Designing a minibinder against a DinB-like protein

A phenylalanine flanked by small alanine and glycine residues is the landmark of this site on the DinB-like domain-containing protein from Chloroflexota. Charged side chains line the helices nearby. The binder is a helical protein of 94 residues. Every complex described here is a computed model, and every outcome is a prediction drawn from such models, not a measurement.

Target sequence: MSRQEIVDTLRALPGEIEALVRDLDEEALRRRPAPDQWSIKEVCAHLRDSLEIDGERIRRMLEEDEPSISSYDQEALAREGNYQSVSMPLVLTALRAFSGGNAYVLEGLSEEQWQRGGRHEERGPISVGGYAEQQAEHVRAHLEQIRGLRPAPGR

Starting binder: MKEIKLNPEKMEKKVDKILEFIKKKRKNGKKIKLKKLKKRIEEALDKVKEAEAKKEENVEDAVLELYMEIFQGMSYLNKKDRDKDLKKIAEILN

Computed backbone of the complex, before any changes:
Amino acid sequence: MSRQEIVDTLRALPGEIEALVRDLDEEALRRRPAPDQWSIKEVCAHLRDSLEIDGERIRRMLEEDEPSISSYDQEALAREGNYQSVSMPLVLTALRAFSGGNAYVLEGLSEEQWQRGGRHEERGPISVGGYAEQQAEHVRAHLEQIRGLRPAPGR
Amino acid sequence: MKEIKLNPEKMEKKVDKILEFIKKKRKNGKKIKLKKLKKRIEEALDKVKEAEAKKEENVEDAVLELYMEIFQGMSYLNKKDRDKDLKKIAEILN
Repeated sequence: MSRQEIVDTLRALPGEIEALVRDLDEEALRRRPAPDQWSIKEVCAHLRDSLEIDGERIRRMLEEDEPSISSYDQEALAREGNYQSVSMPLVLTALRAFSGGNAYVLEGLSEEQWQRGGRHEERGPISVGGYAEQQAEHVRAHLEQIRGLRPAPGR
Repeated sequence: MKEIKLNPEKMEKKVDKILEFIKKKRKNGKKIKLKKLKKRIEEALDKVKEAEAKKEENVEDAVLELYMEIFQGMSYLNKKDRDKDLKKIAEILN
């Protein structure tokens, strides 16, 4: 994935989420397809928190020499964050700030900055560019997940 | 639906209010990181001011960076209060 494709993906995310949820009521937003599967609201809150973490990790790779990047527990964050109770307008506001801001930072990086490295606890060596690509892939995967969770009144 | 509007005017006062809010609610032992956060927010604010003064086309992007730095200040706060804290920060920014 090119840098511009990554930036475009992150820039588009808040608008794509808004379009997917604007016609949904609380019941549709909170509906879990199975007890162990997230609702649309939970996926959106997860994206908010993951994009915040992504921005911090990229900043560390730009500011520190080969920082150690720890794994985090998505299920613990969801329980602690009460994802089924979040305000969707506030989640969208946070997504705009985090995803838009991450895109802005990435677009402005020099090639040297793009190649700066870190060490992920589970995945080993990673560059800013490699991390940014994983961020965009993660966003695209969750967008598809949300599309699949929408009520299907004719589709 | 209440989205945060990008409003570069009066941002310095809004930033001060947000930093004070974070200072009051932060977990114990976070003072050193809060100073570093304040510096990053002030640097981002300076970029917004410079872009506005020069009438640069990228001022909206600079404001997004500023909002990203502000919202990342929530890492000093308890995640169980995330939605309430977002509401408060959004109120200050609007």

At the start, binder helix 3 lies along the target, with its F71 against target T93, A94, A97 and the landmark F98. Binder helix 4 reaches target R48, E52 and L90, while helix 2 meets target E56 and R59. Each mutant is made from the best design so far and compared with it.

1. Changing K to G at position 2 and Y to F at position 67 gives a mutant that ranks better. Binder K2, in a loop, only grazes target T93, and glycine makes no lasting contact. On helix 3, either ring just brushes target A97. Elsewhere, binder M1 gains packing against target R96, and binder M74 against target F98. These nearby adjustments may explain the gain, but neither mutation can be credited alone. Both are carried forward.

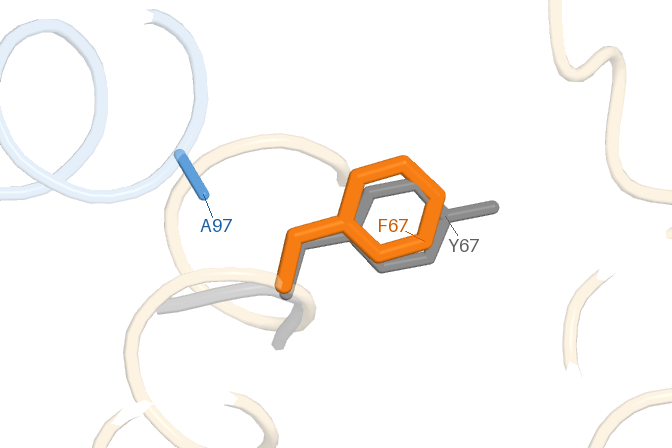
Y to F at binder position 67 beside target A97, with the old side chain gray, the new one orange and target residues blue. Only one of the repeated predictions is pictured each time, with dashes for its possible hydrogen bonds; the text counts only contacts that most of the models share.

2. The mutation L to Y at position 86, on helix 4, is predicted to be harmless, with no clear gain. Leucine rests on target L90 and A94. The larger tyrosine keeps A94 and reaches target R48 and F98, while binder M74 loses F98. One set of contacts seems to be traded for another, and leucine stays.

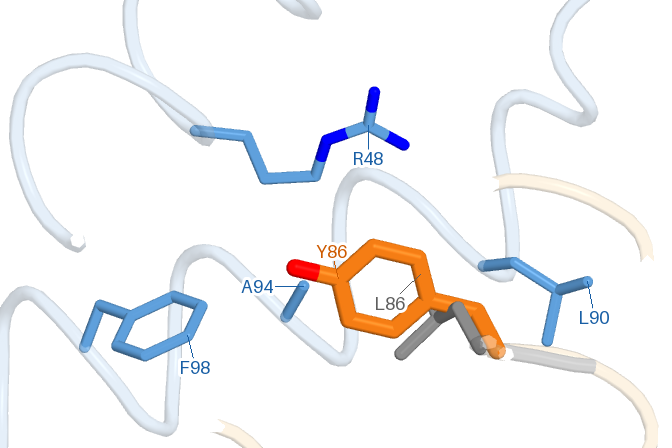
L to Y at binder position 86, with target R48, L90, A94 and F98.

3. With A to L at position 62 and L to M at position 86, the design ranks about the same. Leucine on helix 3 packs against target Y104, which alanine hardly reaches. Flexible methionine keeps target L90 and A94 and adds R48, but binder M74 again loses target F98. The extra nonpolar contact brings no net benefit, and neither mutation is kept.

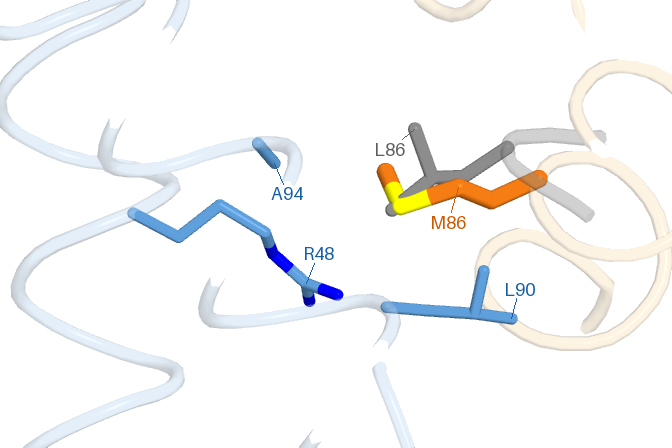
L to M at binder position 86, with target R48, L90 and A94.

4. Replacing D with A at position 83 is expected to reduce affinity sharply. This helix 4 aspartate forms a salt bridge with target R48 and lies against target V86. Alanine has neither its charge nor its hydrogen-bond acceptors, and the mutant cannot be placed reliably on the target. The carboxylate probably helps anchor this end of the binder, and it is retained.

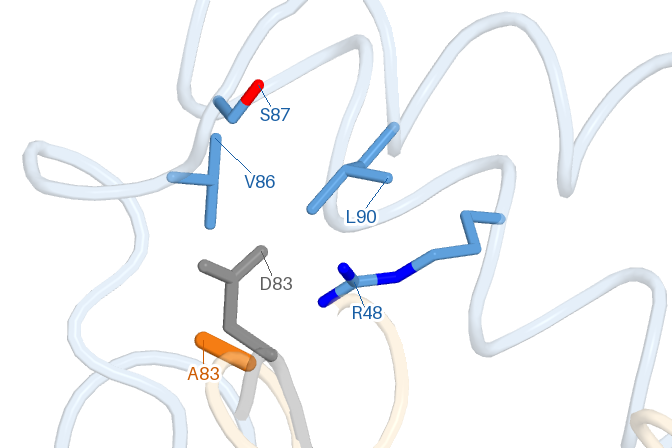
D to A at binder position 83, with target R48, V86, S87 and L90.

5. A mutant carrying Q to E at position 72 and D to R at position 83 is far inferior by the score. Binder Q72, on helix 3, hydrogen-bonds to the backbone of target E52 and touches target F98. Glutamate cannot donate that bond, and arginine at 83 would face target R48 with a like charge. Either could hurt, though no dependable pose emerges to check. Both are dropped.

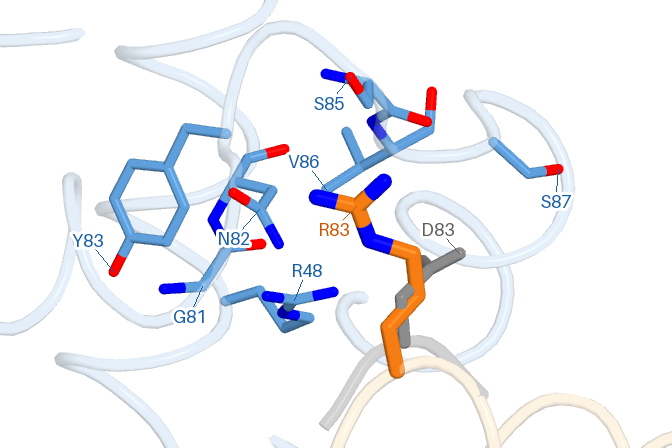
D to R at binder position 83, with the mutant laid onto the earlier pose near target R48, V86 and S87.

6. F to W at position 71 is predicted to be very harmful. Phenylalanine sits on the patch formed by target T93, A94, A97 and F98. Tryptophan keeps A94 and F98 but shifts toward target R48 and E52, hydrogen-bonding to the latter. Binder E69 also loses its salt bridge with target R59, and binder M1 and L64 lose packing. The larger ring apparently unseats its neighbours, so phenylalanine remains.

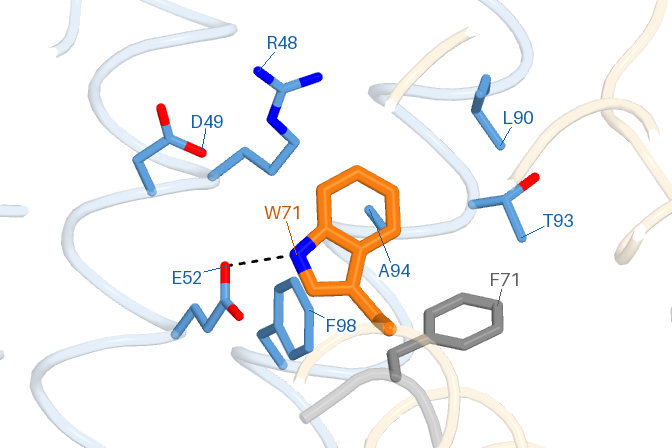
F to W at binder position 71, with target R48, E52, T93, A94 and F98.

7. Combining A to R at position 62 with Q to F at position 72 is expected to make a weaker binder. Arginine finds no stable partner where alanine skims target Y104. Phenylalanine lies against target G55 and R59, giving up glutamine's contact with target F98 and its bond to the target E52 backbone. That lost bond is a plausible cause, although the mutations are not separated. Neither is kept.

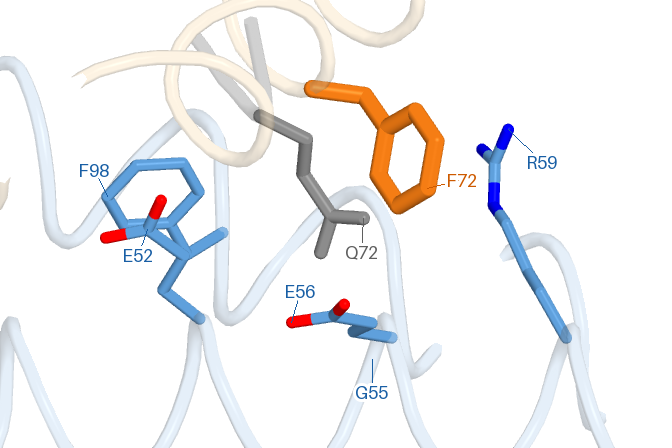
Q to F at binder position 72, with target E52, G55, R59 and F98.

8. The mutation M to G at position 68 is expected to enhance affinity. On helix 3, methionine presses against target F98, G101 and N102, whereas glycine only skims A97 and G101. Binder Q72 now packs against target G55 and R59, and binder S75 hydrogen-bonds to target E52. Glycine usually destabilizes a helix, but removing bulk here may let the surfaces settle together. This mutant becomes the best design so far.

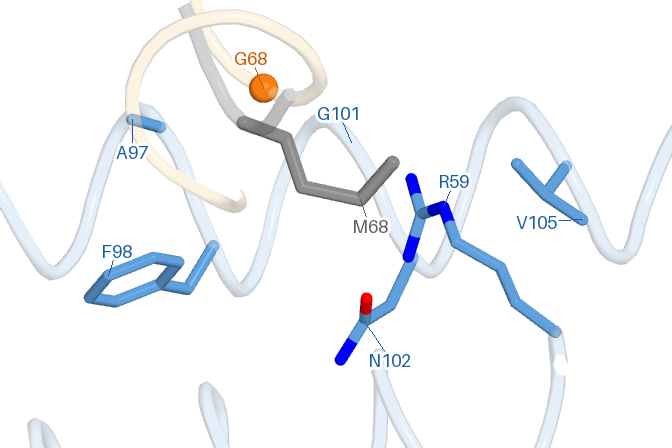
M to G at binder position 68, with target A97, F98, G101 and N102.

9. Together, L to Q at position 86 and A to L at position 90 are predicted to be helpful. Glutamine leaves leucine's contacts with target R48 and A94, packing against target L90 and hydrogen-bonding to its backbone. Binder position 90, also on helix 4, hardly touches the target before or after. Salt bridges appear from binder K36, R40 and D61 to target E64, E56 and R11 respectively, while binder E65 and S75 lose hydrogen bonds. The whole interface seems to adjust, and both mutations are carried forward.

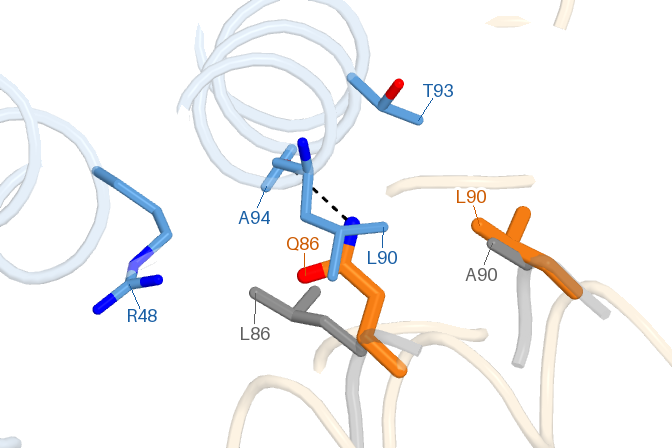
L to Q at binder position 86 and A to L at position 90, with target R48, L90, T93 and A94.

10. With F to N at position 67 and R to W at position 82, the mutant ranks worse. Position 67 stays at the fringe of target A97. Binder R82, on helix 4, forms salt bridges with target D49 and E52 despite the nearby positive charge of target R48. Tryptophan packs against target R48, E52 and F98 but cannot pair charges, a likely cost. The salt bridges of binder K36, R40 and D61 also disappear. Both mutations are set aside.

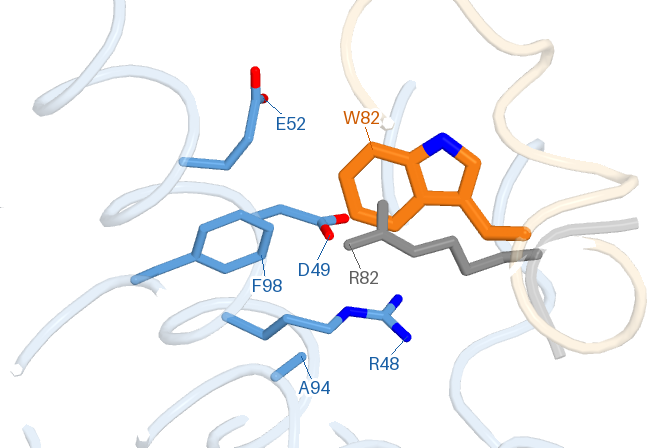
R to W at binder position 82, with target R48, D49, E52 and F98.

11. R to H at position 40, paired with K to L at position 80, leaves the ranking essentially unchanged. On helix 2, arginine's salt bridges with target E56 and E63 give way to a histidine hydrogen bond with E63, while packing against target R59 persists. In the loop, leucine loses lysine's backbone hydrogen bond with target E80. These peripheral contacts appear replaceable, but the mutations are not adopted.

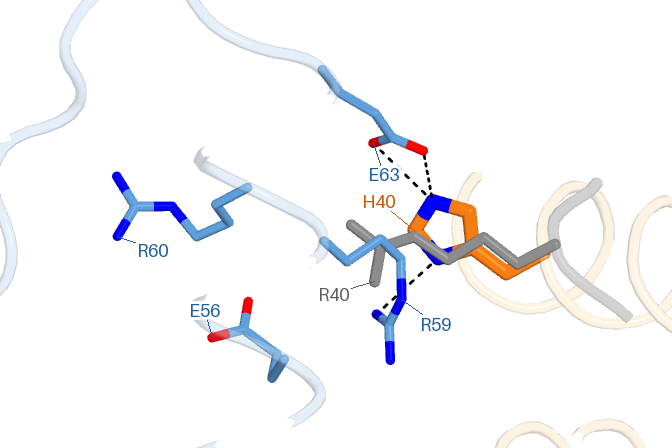
R to H at binder position 40, with target E56, R59 and E63.

12. The pair A to Y at position 62 and R to W at position 82 is inferior by the score. Alanine packs against target Y104 in the best design so far, yet the larger tyrosine only brushes it. Tryptophan again forfeits the salt bridges with target D49 and E52, and the same distant bridges vanish. Its recurrence points to position 82 as the likely cause, without isolating it. Neither mutation is kept.

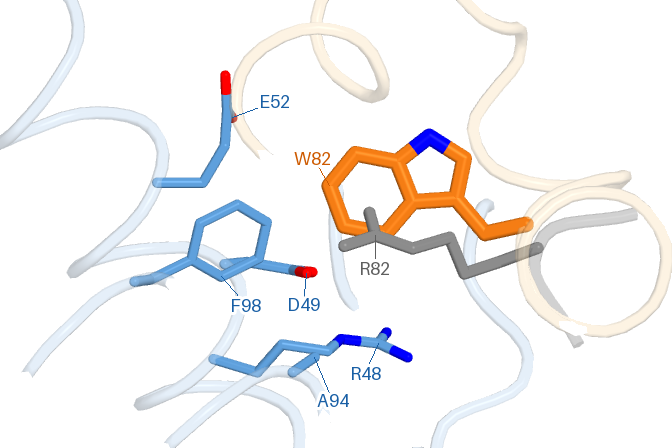
R to W at binder position 82, with target R48, D49, E52, A94 and F98.

13. L to F at position 64 together with D to S at position 83 is expected to give a much weaker binder. The pose changes. On helix 3, leucine touches target R96 and G100, whereas phenylalanine meets R11, G100, A103 and Y104. Aspartate, which by now hydrogen-bonds to the target S87 backbone and rests on target L90, gives way to a serine with no lasting contact. Losing that anchor may suffice, though the ring could contribute. Both are discarded.

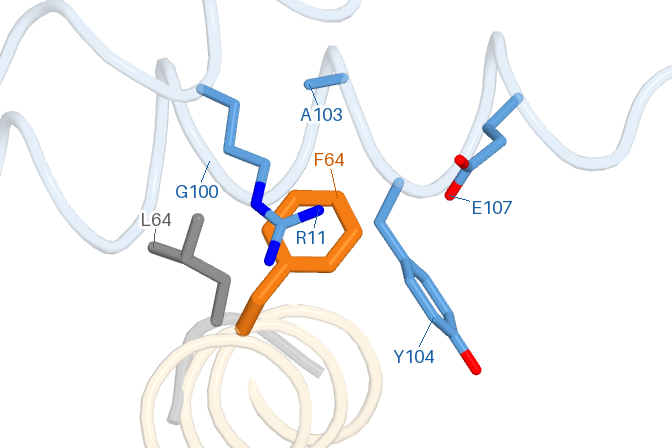
L to F at binder position 64, with the old binder laid onto the new pose near target R11, G100, A103 and Y104.

14. The mutant with R to K at position 82 and D to N at position 83 ranks far worse. Although both changes are conservative, the binder takes a different pose. Lysine pairs with target E56 instead of D49 and E52, and asparagine leaves target S87 and L90 to graze E52. Aspartate's charge or arginine's broad hydrogen-bonding group may be needed to hold helix 4 in place. Both original residues stay.

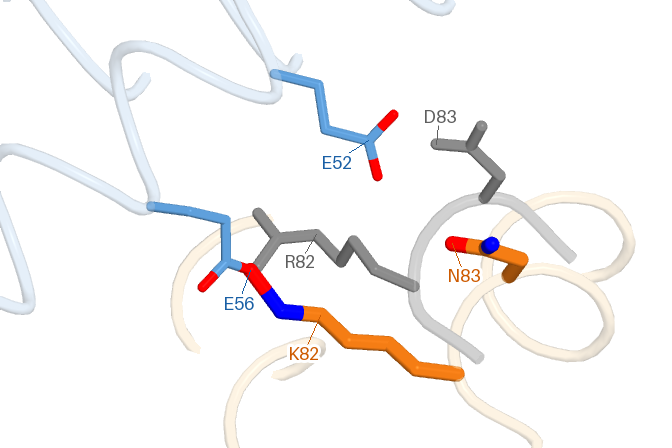
R to K at binder position 82 and D to N at position 83, with the old binder laid onto the new pose near target E52 and E56.

15. Changing D to G at position 61 and K to Q at position 80 is predicted to be harmless. Glycine on helix 3 gives up the salt bridge with target R11 and most contact with target Y104, but also removes a negative charge near target E107. These effects may cancel. Glutamine loses the backbone bond to target E80. With no net gain, neither mutation is adopted.

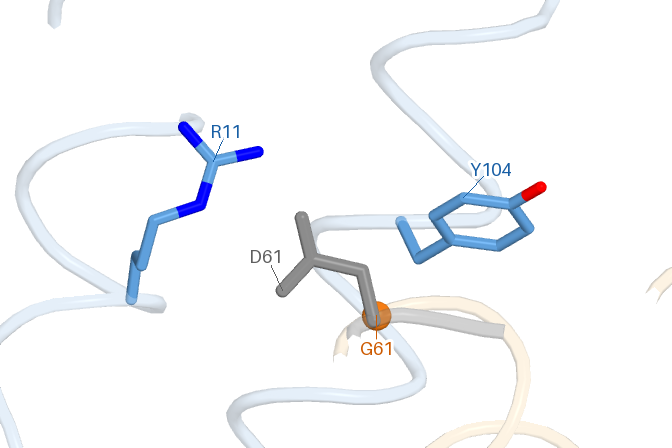
D to G at binder position 61, with target R11 and Y104.

16. K to V at position 79 with K to A at position 87 is about equal by the score. In the loop, valine extends lysine's contact with target E80 to L77 and G81. On helix 4, alanine nearly loses touch with target L90. Modest gains and losses seem to balance, and both lysines stay.

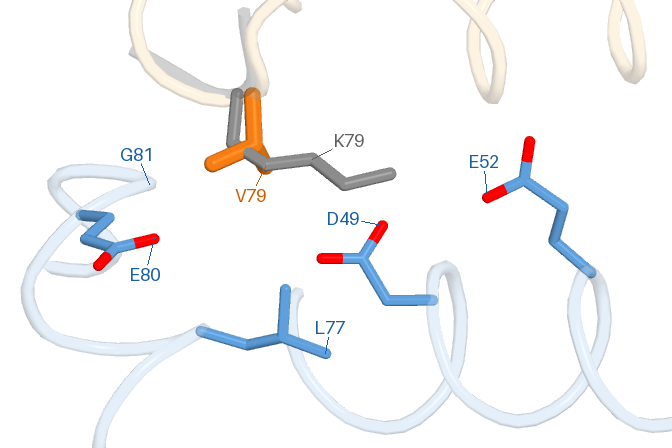
K to V at binder position 79, with target L77, E80 and G81.

The best design overall is mutant 9, which ranks far better than the start and has a confidently predicted interface. It carries K to G at position 2, Y to F at 67, M to G at 68, L to Q at 86 and A to L at 90.

Final binder: MGEIKLNPEKMEKKVDKILEFIKKKRKNGKKIKLKKLKKRIEEALDKVKEAEAKKEENVEDAVLELFGEIFQGMSYLNKKDRDKDQKKILEILN

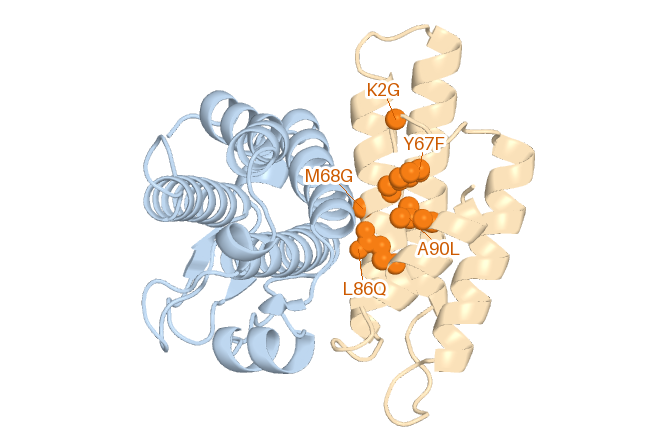
The final complex, with the target pale blue, the binder pale orange and side chains that differ from the start as orange spheres.

The predictions favor phenylalanine at binder position 71, on the target patch from T93 to F98, and glycine over methionine at 68, facing target G101. They favor aspartate at 83, near target R48 and S87, since every mutant lacking it ranks far worse. Arginine at 82 and glutamine at 72 appear to suit the polar region around target E52, and glutamine at 86 with leucine at 90 is favored as a pair, though all of these are judged only in double mutants. Positions 40, 61, 79, 80 and 87 appear tolerant. The changes to avoid are enlarging the ring at 71, removing the carboxylate at 83 and, probably, trading the polar partners of target D49 and E52 for aromatic bulk.